The starting design is a 66-residue minibinder that lays a helix and the strands of a β-sheet against a largely helical target, an RNA polymerase sigma-70 region 4 domain-containing protein from Bacillota. All structures and effects on binding described here are predicted by computer, not measured at the bench.

Target sequence: MNSEKGQMKLRLLDWGCTVERCRRLQEELRRLEEPEGTENTFLQEEFKAERARLEGRLAEIWREKKRMDALLAGLEENEQEYIRLRFEKGYGIDYIGRRLYISRATVFRMQDRILEKLRQAEIETP

Starting binder sequence: MPIRFKNPNEMFNFIDDFAKKNPGKSINVIYTDADGEPLEILVIVSKDKKGMPEVKLYYKEEDYSQ

Backbone model:
Amino acid sequence: MNSEKGQMKLRLLDWGCTVERCRRLQEELRRLEEPEGTENTFLQEEFKAERARLEGRLAEIWREKKRMDALLAGLEENEQEYIRLRFEKGYGIDYIGRRLYISRATVFRMQDRILEKLRQAEIETP
Amino acid sequence: MPIRFKNPNEMFNFIDDFAKKNPGKSINVIYTDADGEPLEILVIVSKDKKGMPEVKLYYKEEDYSQ
């Protein structure tokens, strides 16, 4: 697998995990307690830093999700369903082939074509 | 030996925890998909322009050289 296709596969894996990852980080942010007593500036600075870290992580993840959603919206509907089955639901190639009544080789060729489509779409939208 | 994951959510939870505890460091992890195919990932924890932790993930190419 070439470097660009491998990197896009990694981004799709990230995209497929976004909902759960965001939910976990939002729960962590919600559970973060502001320290009592304004006289302890070290604890207040620690709280502010952790809050900023969590908020920054969420913003970064959301920004990437928006980019990927835009790229995926350019795919045909059957291609989007494949991506959801493969990268969101996490199904194996053999299972997807059986579900869609296509050979393992056809599934691999479809994935390679989708990855190339996504790479080209990203180049056209800097 | 790189840490291996079969569950991508567990892998990303590990990555987020690593980033919190190990600023300025990097680690390789391997995700193995449902078909047994590995994806080797370089995790780099750095800081953005505002000094906040930033995690970058890079696919590591397979070595085909002989």
């Amino acid at each position: 697998m070439n470097s660009e296709k491998g990197q896009m596969k990694l981004r799709l894996l990230d995209w497929g995990c976004t909902v759960e990852r965001c939910r976990r980080l939002q729960e962590e942010l919600r559970r973060l307690e502001e320290p009592e007593g304004t006289e302890n500036t070290f604890l207040q600075e620690e709280f502010k830093a952790e809050r900023a870290r969590l908020e920054g992580r969420l913003a970064e993840i959301w920004r990437e999700k928006k980019r990927m959603d835009a790229l995926l919206a350019g795919l045909e509907e059957n291609e989007q369903e494949y991506i959801r089955l493969r990268f969101e639901k996490g199904y194996g190639i053999d299972y997807i082939g059986r579900r869609l009544y296509i050979s393992r080789a056809t599934v691999f060729r479809m994935q390679d074509r989708i990855l190339e489509k996504l790479r080209q779409a990203e180049i056209e939208t800097p | 030996m790189p840490i291996r994951f079969k569950n991508p959510n567990e892998m990303f939870n590990f990555i987020d925890d690593f980033a919190k505890k190990n600023p300025g460091k990097s680690i390789n992890v391997i995700y193995t998909d449902a078909d047994g195919e590995p994806l080797e990932i370089l995790v780099i924890v750095s800081k953005d322009k505002k000094g906040m932790p930033e995690v970058k993930l890079y696919y590591k190419e397979e070595d085909y050289s002989q």

On the binder's helix, F12 rests against target L13, D14, C17 and R21, while D16 forms salt bridges with target R21, R24 and R57. From the sheet, binder L39, I41 and L57 gather around target L10, and Y59 lies along the target's N-terminus. Binder D33 and D35 both pair with target R86. Each mutant is built on, and compared with, the best sequence so far, called the working design.

The first mutant combines N9A in the helix with V55D in the fourth strand, and it is far inferior by the score. A9 still touches target C17 and E20, but D55 loses valine's marginal contact with target E60. The binder shifts, and its Y59 gives up a backbone hydrogen bond to target Q7. Placing a carboxylate near a glutamate is a plausible cause.

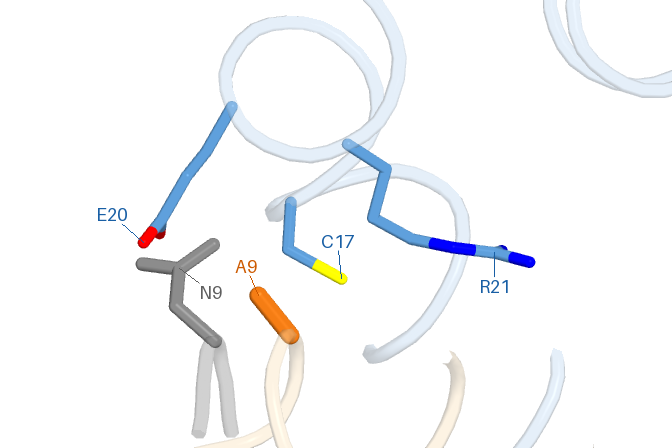
N9A beside target C17, E20 and R21, with the old side chain gray, the new one orange and target residues blue. In every panel, a dashed line is a polar contact in that particular model; the text counts only contacts that most of the models share.

With F12L and E54L, the modelled interface deteriorates sharply. The smaller L12 keeps target C17 and R21 but no longer reaches L13 or D14. In the fourth strand, L54 removes a like-charge approach to target E60 without forming a lasting contact. Either substitution could be responsible.

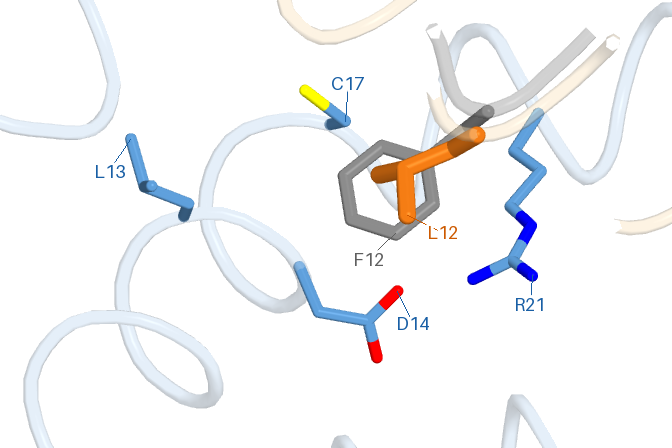
F12L with target L13, D14, C17 and R21.

N13Y with Y58R leaves the score essentially unchanged. In the helix, Y13 lies against target R24 but lacks the hydrogen bond that asparagine made, perhaps an even exchange. Position 58, in the fourth strand, only grazes target Q7 and L10 with either side chain.

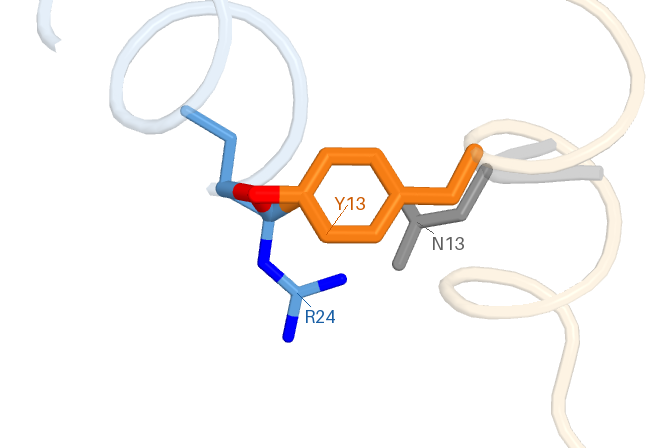
N13Y next to target R24.

The pair D35P and L39A is expected to hurt binding badly, and the binder can no longer be placed reliably. In its loop, D35 paired with target R86 and accepted a hydrogen bond from the backbone of target I93; proline's side chain can do neither. Alanine also removes most of the side chain that the third strand presented to target L10.

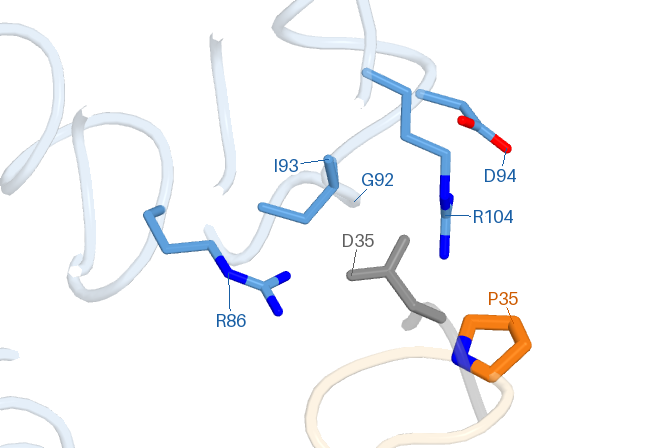
D35P, overlaid on the earlier pose, near target R86, G92 and I93.

F12Q and D16E, both in the helix, make little difference to the score. Q12 retains target C17 and R21, and E16 keeps the salt bridges to target R21 and R57, while binder D17 takes over the one to R24. Since Q12 loses the same contacts as L12 did, those losses alone do not explain the leucine mutant.

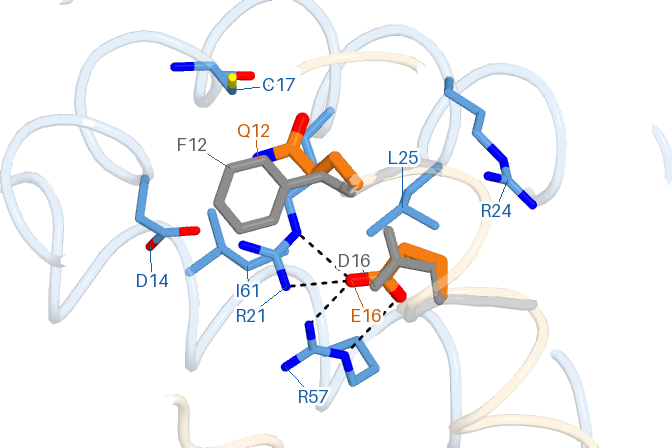
F12Q and D16E among target C17, R21, R24 and R57.

A mutant carrying D33K and L57A is far inferior by the score, with no dependable binding position. In the second strand, K33 puts a positive charge where aspartate paired with target R86, which probably turns attraction into repulsion. A57 meanwhile shortens the fourth-strand leucine that leaned on target L10.

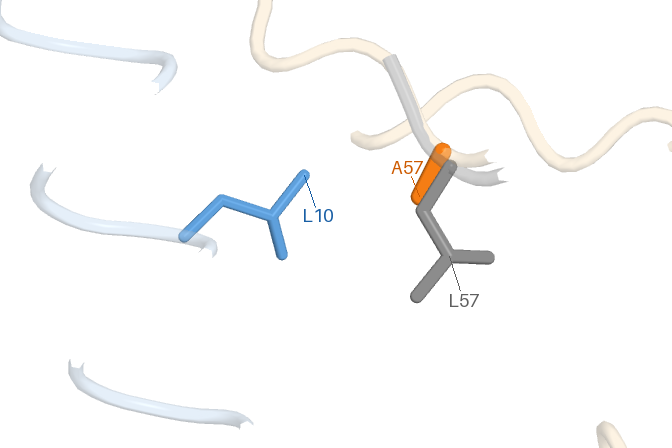
L57A, overlaid on the earlier pose, beside target L10.

Combining F12N with L57F makes the modelled interface deteriorate severely, again leaving the placement uncertain. Asparagine may be too short and polar for the surface around target C17, and phenylalanine may crowd the space beside target L10. Without a trustworthy structure, both ideas remain conjecture.

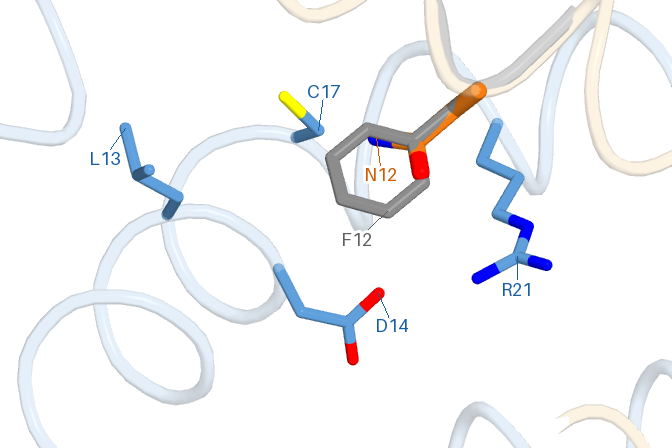
F12N with target L13, D14, C17 and R21.

When N13F is paired with E54R, the modelled interface improves. F13 lies against target R21 as well as R24, and its backbone forms a hydrogen bond with R24. Aromatic rings suit arginine's flat guanidinium group, although tyrosine here brought no gain alongside Y58R. R54 replaces a like charge near target E60 with an opposite one, in only faint contact. Both substitutions enter the working design.

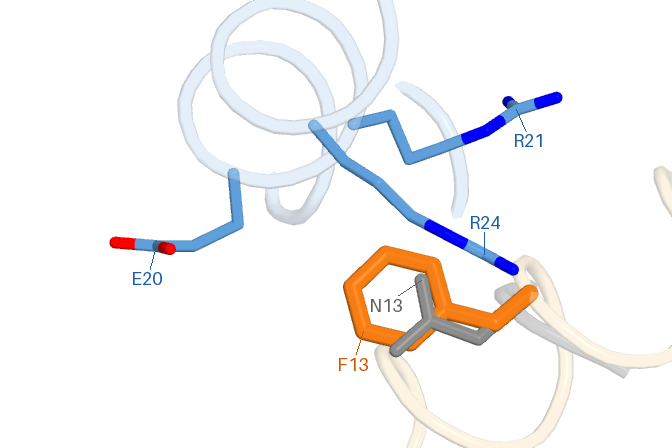
N13F against target E20, R21 and R24.

F12K together with R54E is expected to hurt greatly, and no convincing arrangement of the complex emerges. E54 merely restores a residue that the starting design accommodated, so suspicion falls mainly on K12, which would bring a positive charge close to target R21.

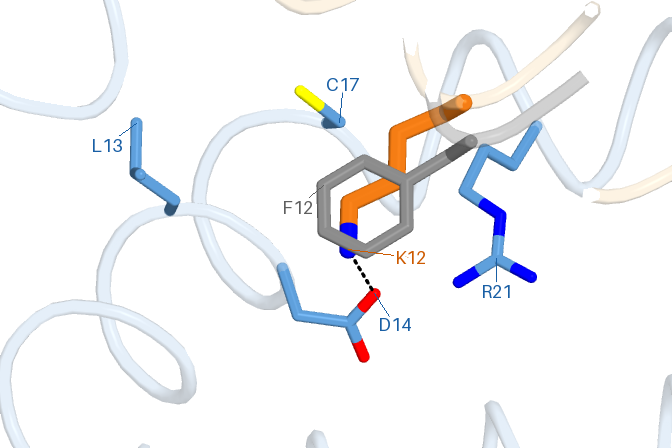
F12K near target L13, D14, C17 and R21.

The helix mutant with F12W and F13Q is inferior by the score. The bulkier W12 keeps target D14, C17 and R21 but loses L13. Q13 touches only target R24, without the backbone hydrogen bond. Binder D16 regains its bridge to target R24, apparently too little to compensate.

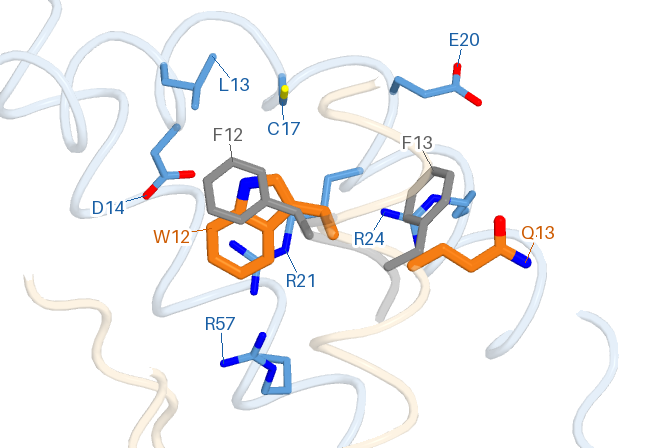
F12W and F13Q facing target L13, C17, R21 and R24.

Under P8Y and M52L, the modelled interface deteriorates markedly. In the helix, Y8 preserves proline's contacts with target L13 and C17 and adds hydrogen bonding to the backbone of target F87 and E88. In the fourth strand, L52 keeps target A52 but loses R53. The contacts hardly account for so large a decline.

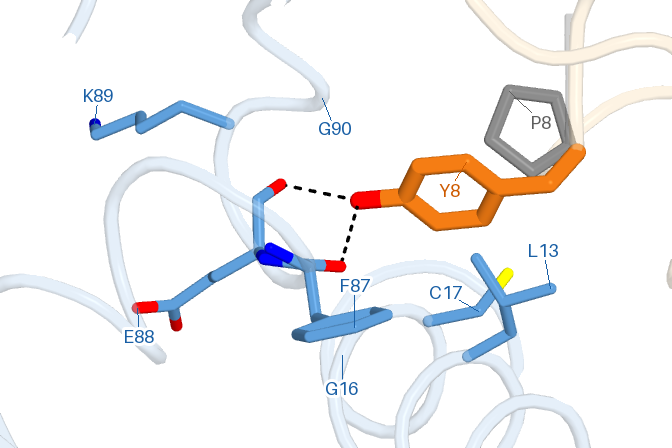
P8Y near target L13, C17, F87 and E88.

A34I and I44T are expected neither to help nor to hurt appreciably. Loop residue 34 only brushes target G90, Y91 and G92, and isoleucine adds just a glancing touch on R86. Third-strand residue 44 has no persistent contact before or after.

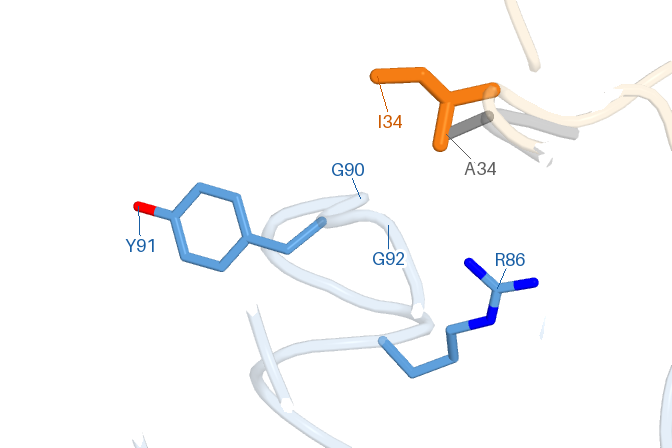
A34I beside target R86, G90, Y91 and G92.

The score is also about level for F12M with K20G. Flexible M12 covers target D14, C17 and R21, though not L13. Further along the helix, G20 forfeits lysine's salt bridge to target E50 but also ends its like-charge approach to target R53, effects that may cancel.

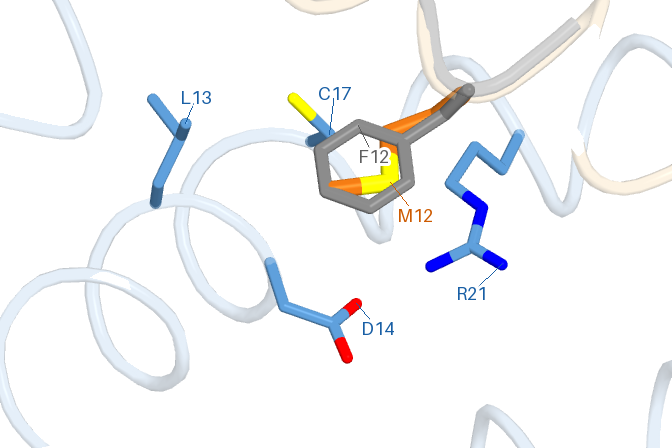
F12M with target L13, D14, C17 and R21.

L57E with E61V is far inferior by the score. E57 loses both the packing on target L10 and the backbone hydrogen bond to target Q7, suggesting that a charge fits poorly in this nonpolar spot. In the following loop, V61 touches target M1 instead of N2.

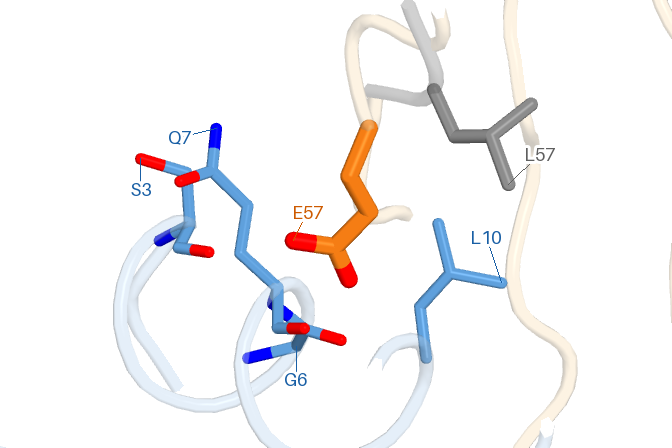
L57E near target S3, G6, Q7 and L10, with the old binder overlaid on the new pose.

The loop substitutions D35L and E61S are expected to hurt considerably, and the binder's position becomes unreliable. Leucine, like proline, lacks the carboxylate that engaged target R86 and the I93 backbone. E61 had only rested against target N2, so position 35 seems the likelier source of the loss.

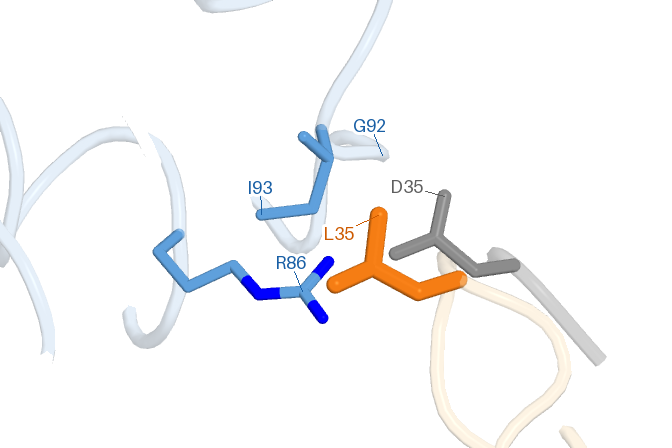
D35L, overlaid on the earlier pose, with target R86, G92 and I93.

A mutant with K20D and I41F is superior by the score. D20 reverses lysine's relationships, bridging to target R53 while sitting near the like charge of target E50. In the third strand, F41 presents a larger nonpolar surface to target L10, from which binder L57 withdraws. The new charge pairing, the ring or both may contribute, and both join the working design.

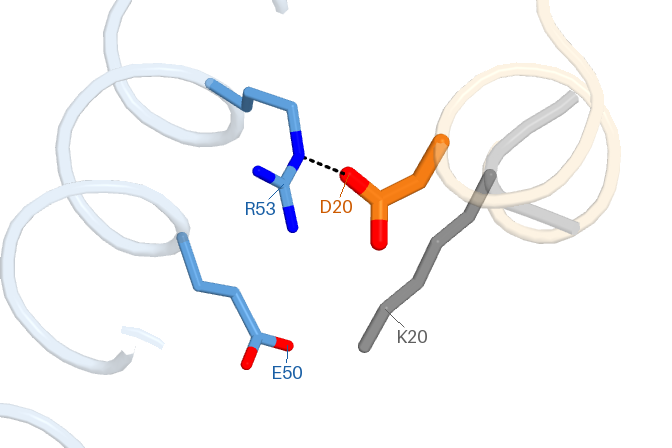
K20D with target E50 and R53.

The modelled interface deteriorates steeply with L57E and Y59F, both in the fourth strand. E57 now touches target L10, but the binder shifts, and both positions lose their backbone hydrogen bonds to target Q7. F59 moves away from target M1 and S3 toward L10. Glutamate at 57 is again suspect, though the missing tyrosine hydroxyl may also matter.

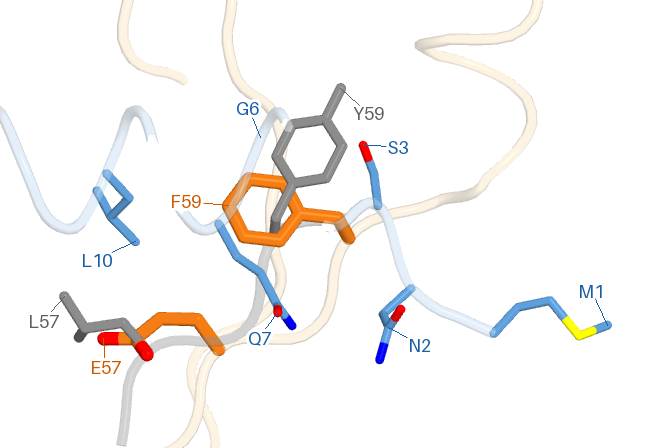
L57E and Y59F along target M1, S3, G6, Q7 and L10.

D33E plus E61M is expected to hurt. The longer E33 keeps the salt bridge to target R86 and adds one to target K9. M61 still touches target S3 but loses the hydrogen bond that glutamate makes to its backbone in the current working design. That loss may be the cost; the added salt bridge does not secure a gain.

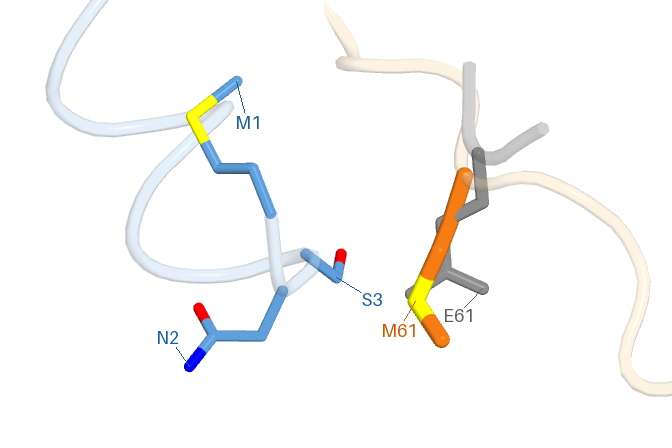
E61M beside target M1, N2 and S3.

F13A and R54A give a mutant that is inferior by the score. A13 retains some contact with target R24 but loses target E20, R21 and the backbone hydrogen bond. R54 had by now settled near the like charge of target R63, and A54 makes no stable contact, so removing the ring is the more plausible explanation.

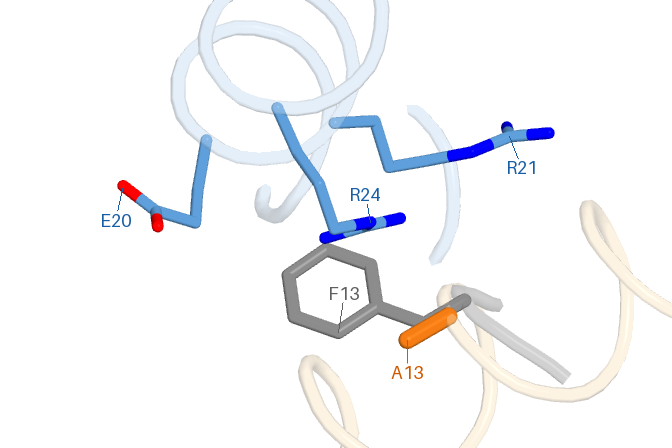
F13A facing target E20, R21 and R24.

The best design overall carries N13F, K20D, I41F and E54R. It is superior to the start by the score, and its interface is predicted with confidence.

Final binder sequence: MPIRFKNPNEMFFFIDDFADKNPGKSINVIYTDADGEPLEFLVIVSKDKKGMPRVKLYYKEEDYSQ

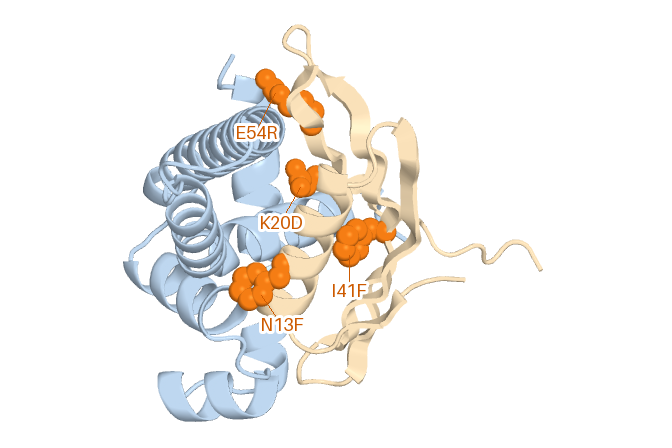
The final complex, with the target pale blue, the binder pale orange and side chains that differ from the start as orange spheres.

Because substitutions came in pairs, preferences at single positions are inferences. Against the target's arginine-rich face, the predictions favor a binder helix with phenylalanine at 13 and acidic residues at 16 and 20, for target R21 and R57 and for R53 respectively. Binder position 12, over target C17 and R21, keeps phenylalanine, with glutamine and methionine apparently tolerated; leucine, asparagine, lysine and tryptophan appear only in poorer mutants.

In the binder's sheet and loops, the predictions favor aspartates at 33 and 35 for target R86, and large nonpolar side chains at 39 and 41 for target L10. They also favor retaining binder L57 and Y59, whose backbones bond to target Q7, and E61 beside target S3. The changes to avoid are a positive charge at binder position 12 or 33, a negative charge at 55 or 57, and loss of the carboxylate at 35.